A tryptophan on one of the target's helices was the most distinctive residue of the site, flanked by a proline and a glutamate. The target was a bacterial RNA-binding protein, possibly a single domain of it, and the binder was a 117-residue nanobody. All structures and binding effects described here were predicted by computation, and none was measured in a laboratory.

Target sequence: MAKRPRLPRPVPVKEVVRGILSPGDQDGLELRQQIRRVWEAVVPAALLSQARLVDLRRQELWVEVSSSPWAQELQFLKPKILAALDRALGPGKVKDLRVRVGKSSA

Starting nanobody: QVQLQESGGGLVQPGGSLRLSCAASGSISSISLMGWYRQAPGKQRELVAAIFRHGSTYYADSVKGRFTISRDNAKNTVYLQMNSLKPEDTAVYYCTALDRVPLTEYWGQGTQVTVSS

Here is the predicted structure of the unmutated complex.
């Protein structure tokens, strides 16, 4: 019997990059670990240093970058990143990559 | 395929200056950014400066105001002007280039910069 209804997942209390605030969902923990692995394998080193995974909610992966030029490079890579995530996780787990510029200074 | 040739490293006294050069050759039409990493002994590699295809620049906080990255498009060469050098700038400096198609990062062999105290 399937545990994954066709309806959207409940609003997740688990977050990929904010650490473990709600450790009760083992599927969410595995998903976050897989996303991090794919991210680190696909994203070039320069962008890894300037971008951080912030949140996964409503099947959208949120990434914060340090400035607009980094956001532009990441937007160019978005189709490749989403394809790699689909391959690793199966379709429907991450539907979009959302990029914002933040105050992530050293 | 892209080849990167670095030059300009060396030994310098604190407060001194050096200019690093990195010439890119080969299939360079889809390079979206070039930059410099450095790695000191026992430390992780860090991105020091980058220049994007459209001309924007990035600098690590530790080098802002002292280092300047620039590009000569006619020579396909990126420069890192390093002023007011400090002993903590001692490292191997690597030129890098990010090619968008195919998505590939290229690395030079590195050039040593030593700032003696």
């Amino acid at each position: 019997m399937a545990k994954r209804p066709r309806l959207p997942r409940p609003v997740p209390v688990k977050e990929v990059v904010r650490g473990i605030l709600s450790p009760g969902d083992q599927d969410g923990l595995e998903l976050r670990q897989q996303i991090r692995r794919v991210w680190e394998a696909v994203v070039p080193a320069a962008l890894l240093s300037q971008a951080r995974l912030v949140d996964l909610r409503r099947q959208e992966l949120w990434v914060e970058v340090s400035s607009s030029p980094w956001a532009q490079e990441l937007q160019f890579l978005k189709p490749k990143i989403l394809a790699a995530l689909d391959r690793a996780l199966g379709p429907g787990k991450v539907k979009d990559l959302r990029v914002r510029v933040g105050k992530s200074s050293a | 395929q892209v080849q990167l040739q670095e030059s300009g490293g060396g030994l310098v006294q604190p407060g001194g200056s050096l200019r690093l050069s990195c010439a890119a050759s080969g299939s360079i039409s889809s390079i979206s950014l070039m930059g410099w990493y450095r790695q000191a002994p026992g430390k992780q590699r860090e991105l020091v400066a980058a220049i994007f295809r459209h001309g924007s620049t990035y600098y690590a906080d530790s080098v802002k105001g002292r280092f300047t990255i620039s590009r000569d498009n006619a020579k396909n060469t990126v420069y890192l002007q390093m002023n007011s050098l400090k002993p903590e700038d001692t490292a191997v400096y690597y030129c890098t280039a990010l090619d968008r198609v195919p998505l590939t990062e290229y690395w030079g062999q590195g050039t040593q910069v030593t700032v003696s105290s």

Residues are numbered sequentially along each chain, without an antibody numbering scheme. At the start, target Trp70 lay against the nanobody's Leu33 (CDR1), Leu47 (framework), Phe52 and Tyr58 (CDR2). Target Glu73 formed a hydrogen bond with Ser32 of CDR1 and a salt bridge with Arg100 of CDR3, while the rest of CDR3 reached target Pro44, Ala45, Ala46, Leu77 and Lys80. Each round introduced mutations into the baseline, the best nanobody up to that point.

Round 1 combined Phe52 to Val with Tyr58 to Trp and was predicted to diminish binding sharply. Phe52 had rested on target Pro69, Trp70 and Glu73, and Tyr58 had hydrogen-bonded to target Gln50 beside Trp70. The variant could not be placed reliably, so lost coverage at 52 and added bulk at 58 remained only possible causes. The starting design stayed the baseline.

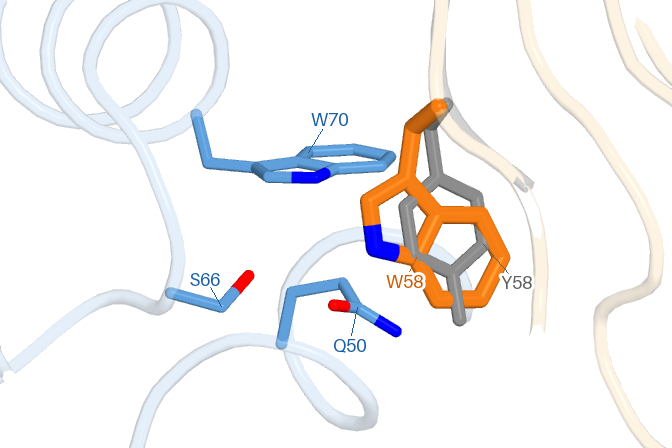
Tyr58 to Trp, overlaid on the baseline pose near target Gln50, Ser66 and Trp70, with the old side chain gray, the new one orange and target residues blue. Throughout, dashed lines are the polar contacts of just the one model drawn; a bond that most other predictions lack is treated as absent in the text.

In round 2, Tyr58 to Gln and Leu103 to Phe gave a nanobody predicted to bind more weakly. Gln58 hydrogen-bonded to target Gln50, Ser66, Ser67 and Trp70 but lacked the former ring's packing. In CDR3, Phe103 kept target Pro44 and Leu77 and exchanged Lys80 for Phe76. The added hydrogen bonds apparently did not offset the altered packing, and neither mutation was kept.

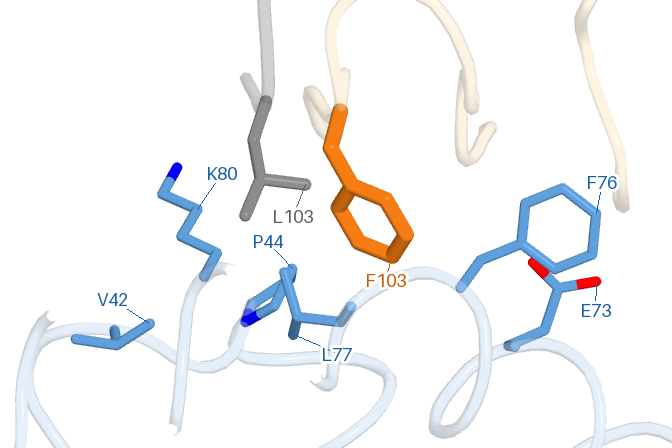
Leu103 to Phe among target Pro44, Phe76, Leu77 and Lys80.

Leu33 to Arg and Glu105 to Trp, in round 3, were predicted to diminish binding greatly and were dropped. Leu33 had touched target Trp70 and Glu73, and Glu105 in CDR3 had hydrogen-bonded to the backbone of target Ala45 and Ala46. No dependable complex emerged, although tryptophan could not be expected to accept those bonds as a carboxylate does.

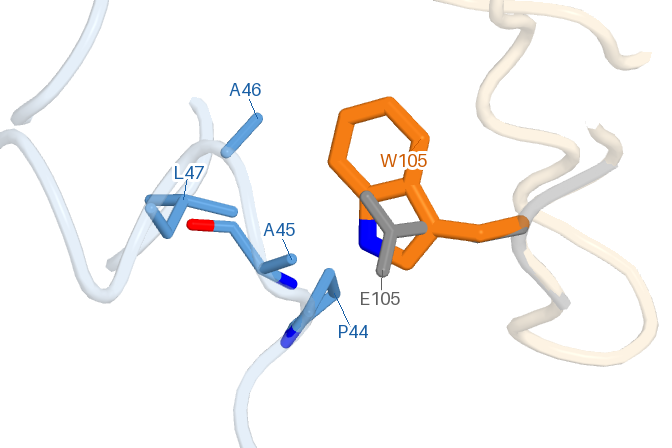
Glu105 to Trp, overlaid on the baseline pose beside target Pro44, Ala45 and Ala46.

Round 4 paired Ala50 to Thr with Glu105 to Met, and the variant was predicted to bind more weakly. In CDR2, Thr50 pressed against target Trp70, which alanine had only grazed. Met105 stayed beside target Ala45 and Ala46 but made no hydrogen bonds to their backbone, a plausible cost since exposed amides at the start of a helix suit a carboxylate. The baseline was unchanged.

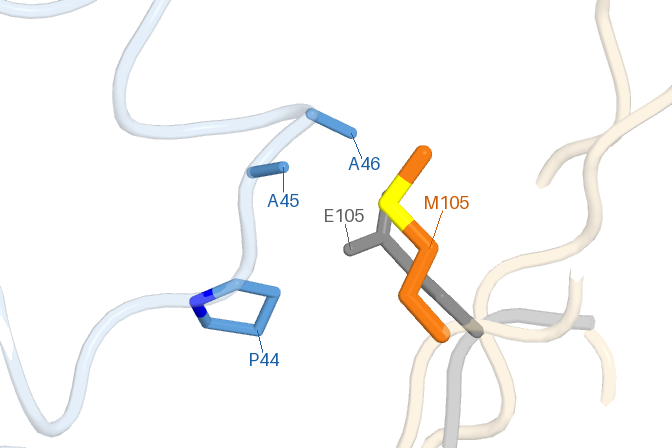
Glu105 to Met next to target Pro44, Ala45 and Ala46.

Round 5 introduced Tyr58 to His and Leu103 to Met, which together were predicted to boost binding. His58 kept a ring against target Trp70 and hydrogen-bonded to it in place of Gln50. Met103 preserved the contacts with target Pro44, Leu77 and Lys80 and also reached Ile81, perhaps because its unbranched chain could extend farther. The nanobody's Leu98 also gained target Glu73, which Phe52 lost, and Arg100 gained target Leu77. Neither mutation could be credited alone, and both entered the new baseline.

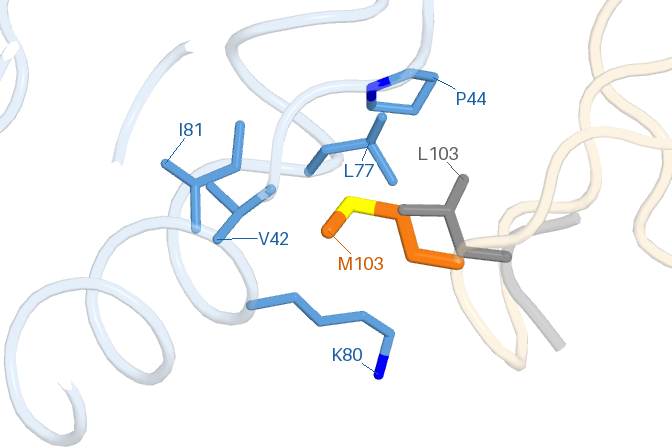
Leu103 to Met among target Pro44, Leu77, Lys80 and Ile81.

For round 6, Ala50 to Thr with Phe52 to Tyr was predicted to diminish binding severely. Both original residues lay against target Trp70, with Phe52 also covering Pro69. Enlarging them together may have crowded this surface or buried unpaired hydroxyls, but the variant's position was too uncertain to tell. Both were discarded.

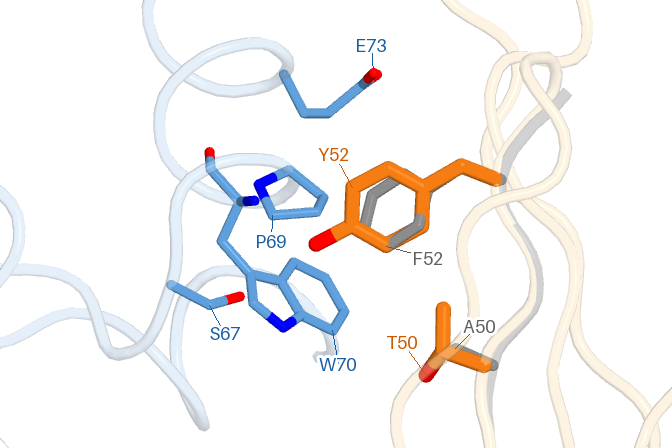
Ala50 to Thr and Phe52 to Tyr, overlaid on the baseline pose near target Pro69, Trp70 and Glu73.

With Ser32 to Lys and Leu33 to Asp in round 7, the nanobody was predicted to bind far more weakly. No trustworthy arrangement was found. The mutations replaced a small hydrogen-bonding partner of target Glu73 and put a negative charge where leucine had touched Glu73 and Trp70, potentially causing repulsion. Neither was retained.

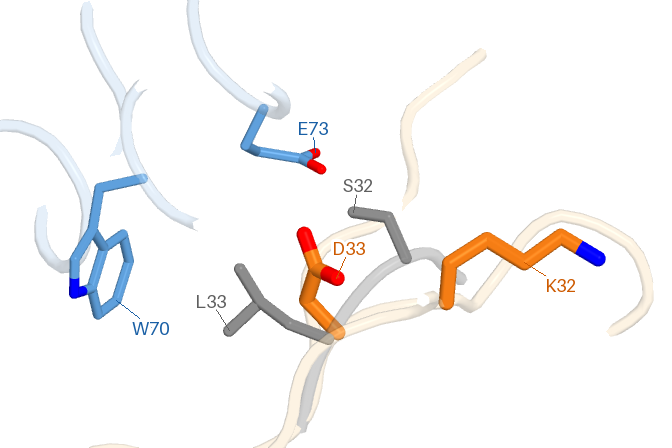
Ser32 to Lys and Leu33 to Asp, overlaid on the baseline pose by target Trp70 and Glu73.

Round 8 tested Leu33 to Ile and Leu98 to Lys, a pair predicted to diminish binding strongly. Leu98, in CDR3, had sat between target Pro44 and Glu73. Lysine may have brought charge into too enclosed a space, or isoleucine's different branching may have fitted target Trp70 poorly. Without a well-defined complex the cause stayed open, and the baseline stood.

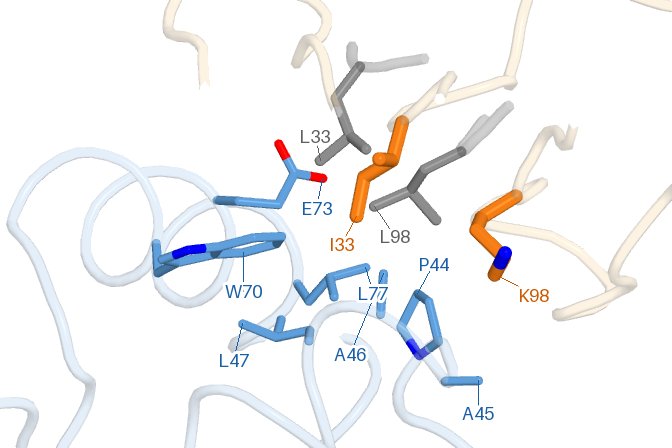
Leu33 to Ile and Leu98 to Lys near target Pro44, Trp70, Glu73 and Leu77.

The round 9 variant, Ser56 to Ala with Leu98 to Val, was predicted to bind more weakly and was set aside. Ala56 in CDR2 touched target Pro69 as serine had. The shorter Val98 held target Pro44 but no longer reached Glu73. That gap was the likelier cost, despite new packing of framework Tyr37 against target Ala45 and Ala46.

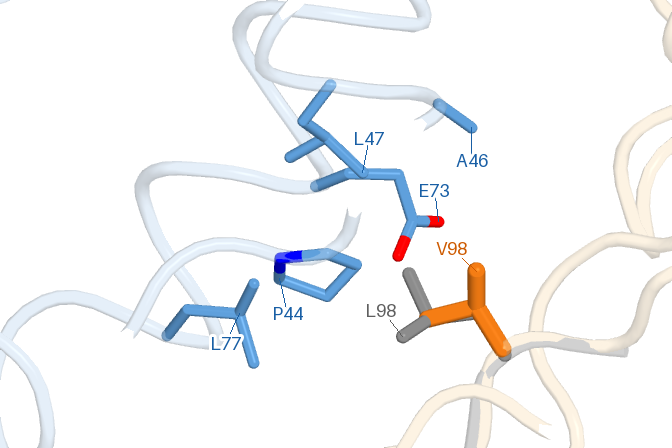
Leu98 to Val near target Pro44, Leu47 and Glu73.

In round 10, Leu98 to His and Arg100 to Tyr were predicted to diminish binding by a wide margin. Tyr100 retained target Phe76 and Leu77 but could not form the salt bridge to Glu73, and His98 also left Glu73 for Leu77. The disturbance seemed to spread along CDR3, as Met103 lost target Pro44 and Ile81 and Glu105 lost its bond to target Ala46. The pair was rejected.

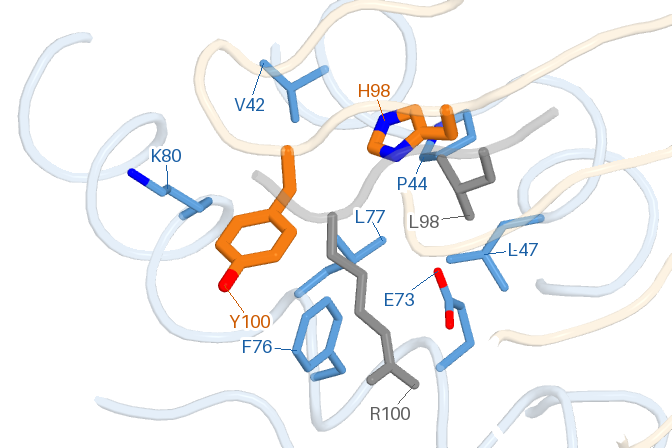
Leu98 to His and Arg100 to Tyr near target Pro44, Glu73, Phe76 and Leu77.

Phe52 to Trp and Met103 to Gln, in round 11, yielded a variant predicted to bind more weakly. Trp52 kept target Pro69 and Trp70 and added a hydrogen bond to Glu73. Gln103 gave up target Pro44 and Ile81, gaining Phe76 and a backbone hydrogen bond with Lys80. A polar amide probably suited that nonpolar patch less well than methionine. Neither mutation was adopted.

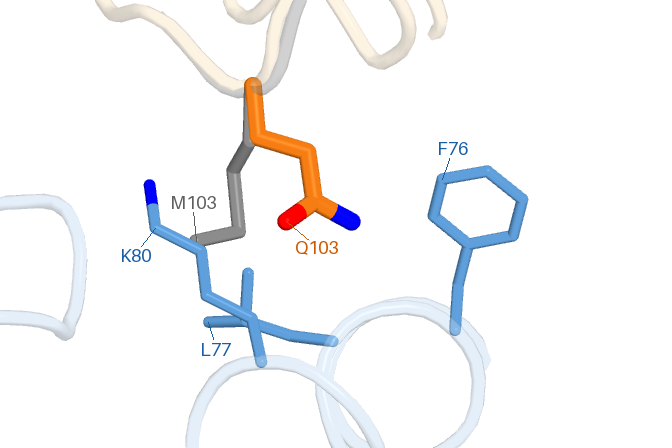
Met103 to Gln near target Phe76, Leu77 and Lys80, with the earlier nanobody overlaid on the new pose.

Round 12 combined His58 to Tyr with Arg100 to Glu and was predicted to diminish binding steeply. Tyr58 recovered its original contacts with target Gln50 and Trp70. Glu100 touched only target Phe76, losing Leu77 and the salt bridge. Since the starting design had accommodated Tyr58, a like charge near target Glu73 was the more probable cause. The baseline was retained.

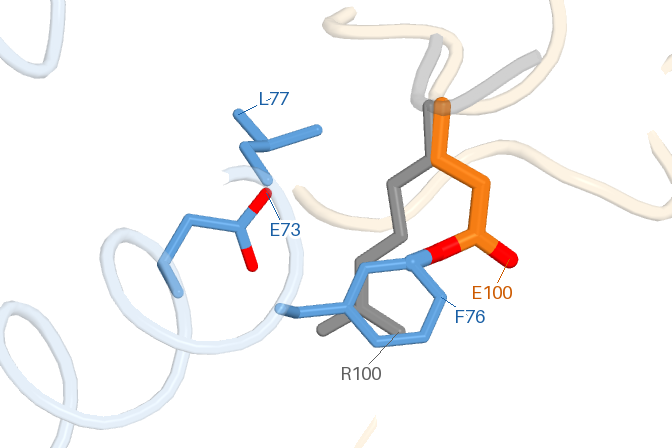
Arg100 to Glu beside target Glu73, Phe76 and Leu77.

After His54 to Ser and Met103 to Phe in round 13, the nanobody was predicted to bind more weakly. His54 in CDR2 had brushed target Pro69 and Gln72, whereas serine made no lasting contact. Phe103 kept target Pro44, Leu77 and Lys80 but missed Ile81, suggesting that a rigid ring fitted less closely than methionine. Both mutations were left behind.

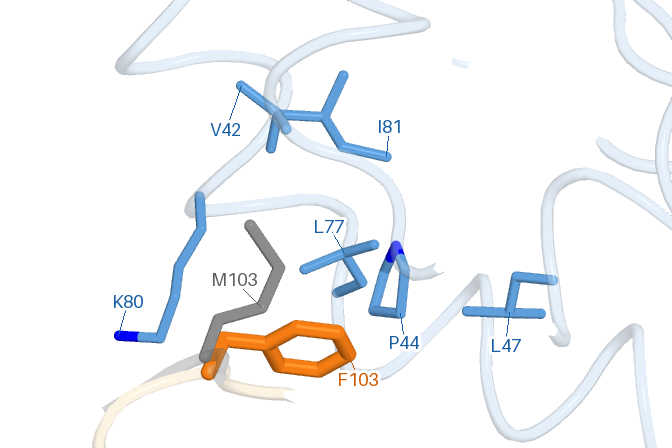
Met103 to Phe among target Pro44, Leu77, Lys80 and Ile81.

Round 14 brought Leu33 to Val and Phe52 to Leu, which were predicted to diminish binding drastically. Both shrank side chains that had bordered target Trp70, and the second removed a ring from target Pro69. Thinner coverage was a reasonable explanation, though no reliable complex was available to check it. The baseline held.

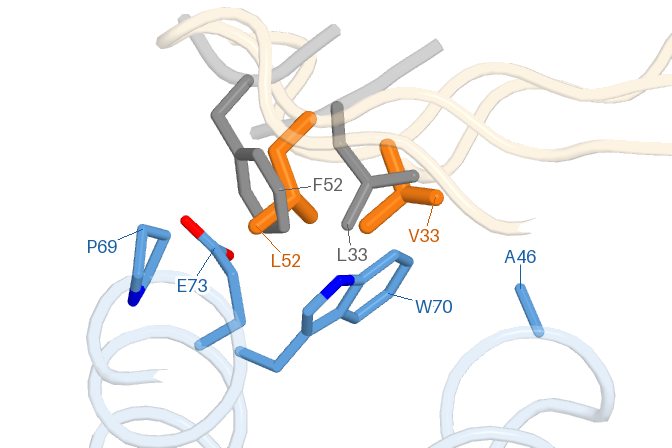
Leu33 to Val and Phe52 to Leu near target Pro69, Trp70 and Glu73.

In round 15, the nanobody with Phe52 to Val and Arg100 to Tyr was predicted to bind much more weakly. It lacked both the ring that had covered target Pro69 and Trp70 and the charge that had paired with target Glu73. Its placement was unresolved, and it was not carried forward.

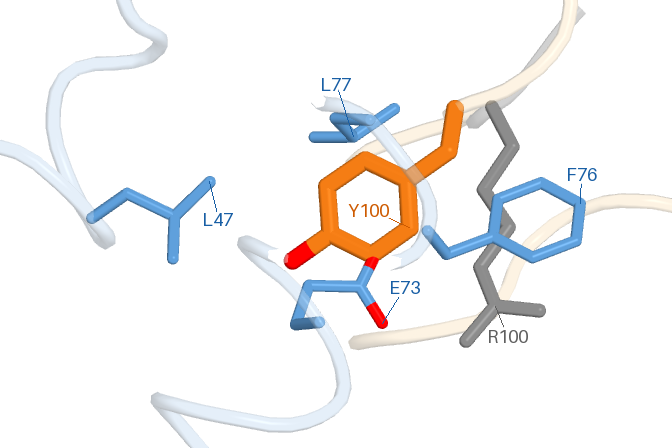
Arg100 to Tyr, overlaid on the baseline pose near target Glu73, Phe76 and Leu77.

Leu33 to Val and Leu98 to Trp, in round 16, were predicted to diminish binding markedly. Val33 still touched target Trp70 and Glu73, while Trp98 kept target Pro44 and traded Glu73 for Leu77. As with His98, Met103 lost target Pro44 and Ile81, suggesting that a ring at 98 displaced its neighbor. Neither mutation was kept.

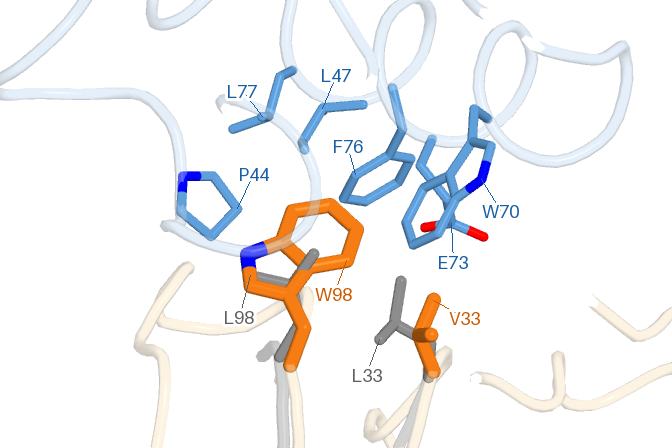
Leu33 to Val and Leu98 to Trp near target Pro44, Trp70, Glu73 and Leu77.

Round 17 paired Ser32 to Asn with Arg100 to Lys, and the variant was predicted to bind far more weakly. These conservative mutations altered both polar partners of target Glu73, and no credible complex resulted. Preserving charge was not enough in this combination, possibly because lysine lacks arginine's reach and flat, forked tip. The baseline remained in place.

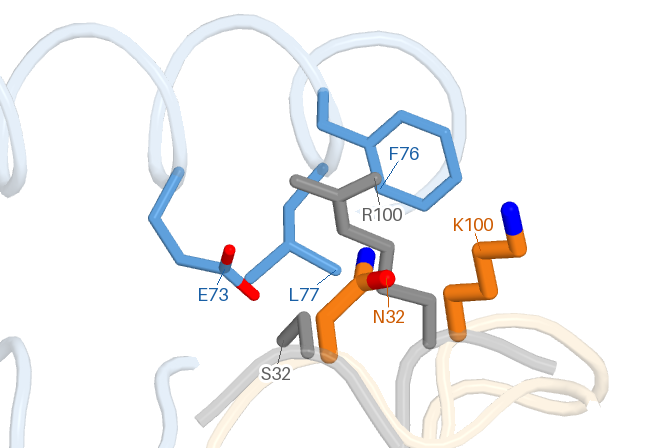
Ser32 to Asn and Arg100 to Lys by target Glu73, Phe76 and Leu77.

In round 18, Ile28 to Thr and Val101 to Ser were predicted to boost binding. Position 28 in CDR1 had no persistent contact before or after, and position 101 in CDR3 only skimmed target Lys80 in both forms. The contacts did not explain the gain. Both mutations, each replacing a hydrophobic side chain with a small polar one, joined the baseline.

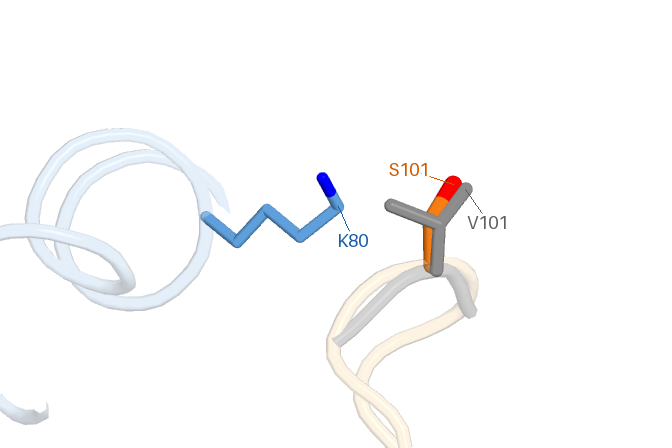
Val101 to Ser near target Lys80.

Round 19 tested Phe52 to Trp and Pro102 to Ile, which were predicted to leave binding essentially unchanged. Trp52 kept target Pro69 and Trp70 and again hydrogen-bonded to Glu73. Ile102 in CDR3 lightly touched target Lys80, where proline had made no stable contact. Tryptophan thus appeared tolerable at 52, pointing to Gln103 as the likelier liability in round 11. The baseline was not replaced.

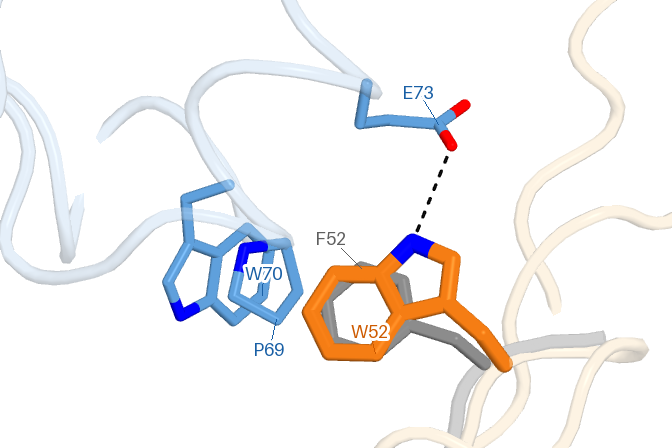
Phe52 to Trp beside target Pro69, Trp70 and Glu73.

The best design overall came from round 18 and carried Ile28 to Thr, Tyr58 to His, Val101 to Ser and Leu103 to Met. It was predicted to bind far more tightly than the starting nanobody, with moderate confidence in the modelled interface. In that model, His58 lay against target Trp70 but hydrogen-bonded to Gln50, so its bonding partner was uncertain.

Final nanobody: QVQLQESGGGLVQPGGSLRLSCAASGSTSSISLMGWYRQAPGKQRELVAAIFRHGSTHYADSVKGRFTISRDNAKNTVYLQMNSLKPEDTAVYYCTALDRSPMTEYWGQGTQVTVSS

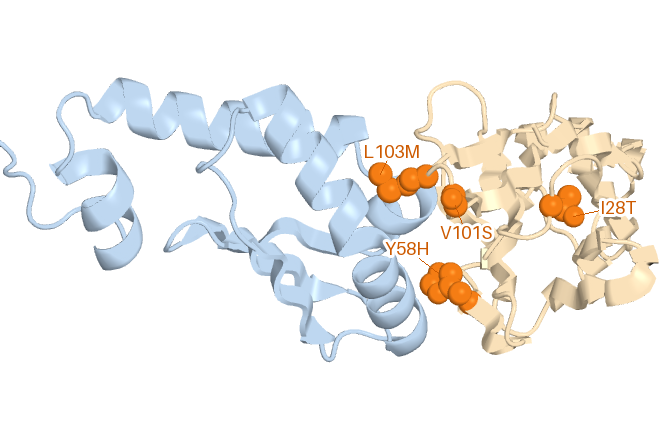
The whole final complex, with the target pale blue, the nanobody pale orange and side chains that differ from the start as orange spheres.

Because mutations came in pairs, preferences at single positions remained inferences. Around target Trp70 and Pro69, the predictions favored a nanobody with Leu33, a small Ala50, Phe or Trp at 52 and a compact ring such as His58. For target Glu73 they favored Ser32 and Arg100, and every variant lacking that arginine was predicted to bind far more weakly. Across target Pro44, Leu77, Lys80 and Ile81 they favored the flexible nonpolar chains of Leu98 and Met103, with Glu105 and the unmutated Tyr37 bonding to the backbone of target Ala45 and Ala46. Small polar residues suited peripheral positions 28 and 101. The predictions argued against charge at 33 or 98, shrinking 52 or 98, rings at 98 or 103, a polar residue at 103, and giving up the carboxylate at 105.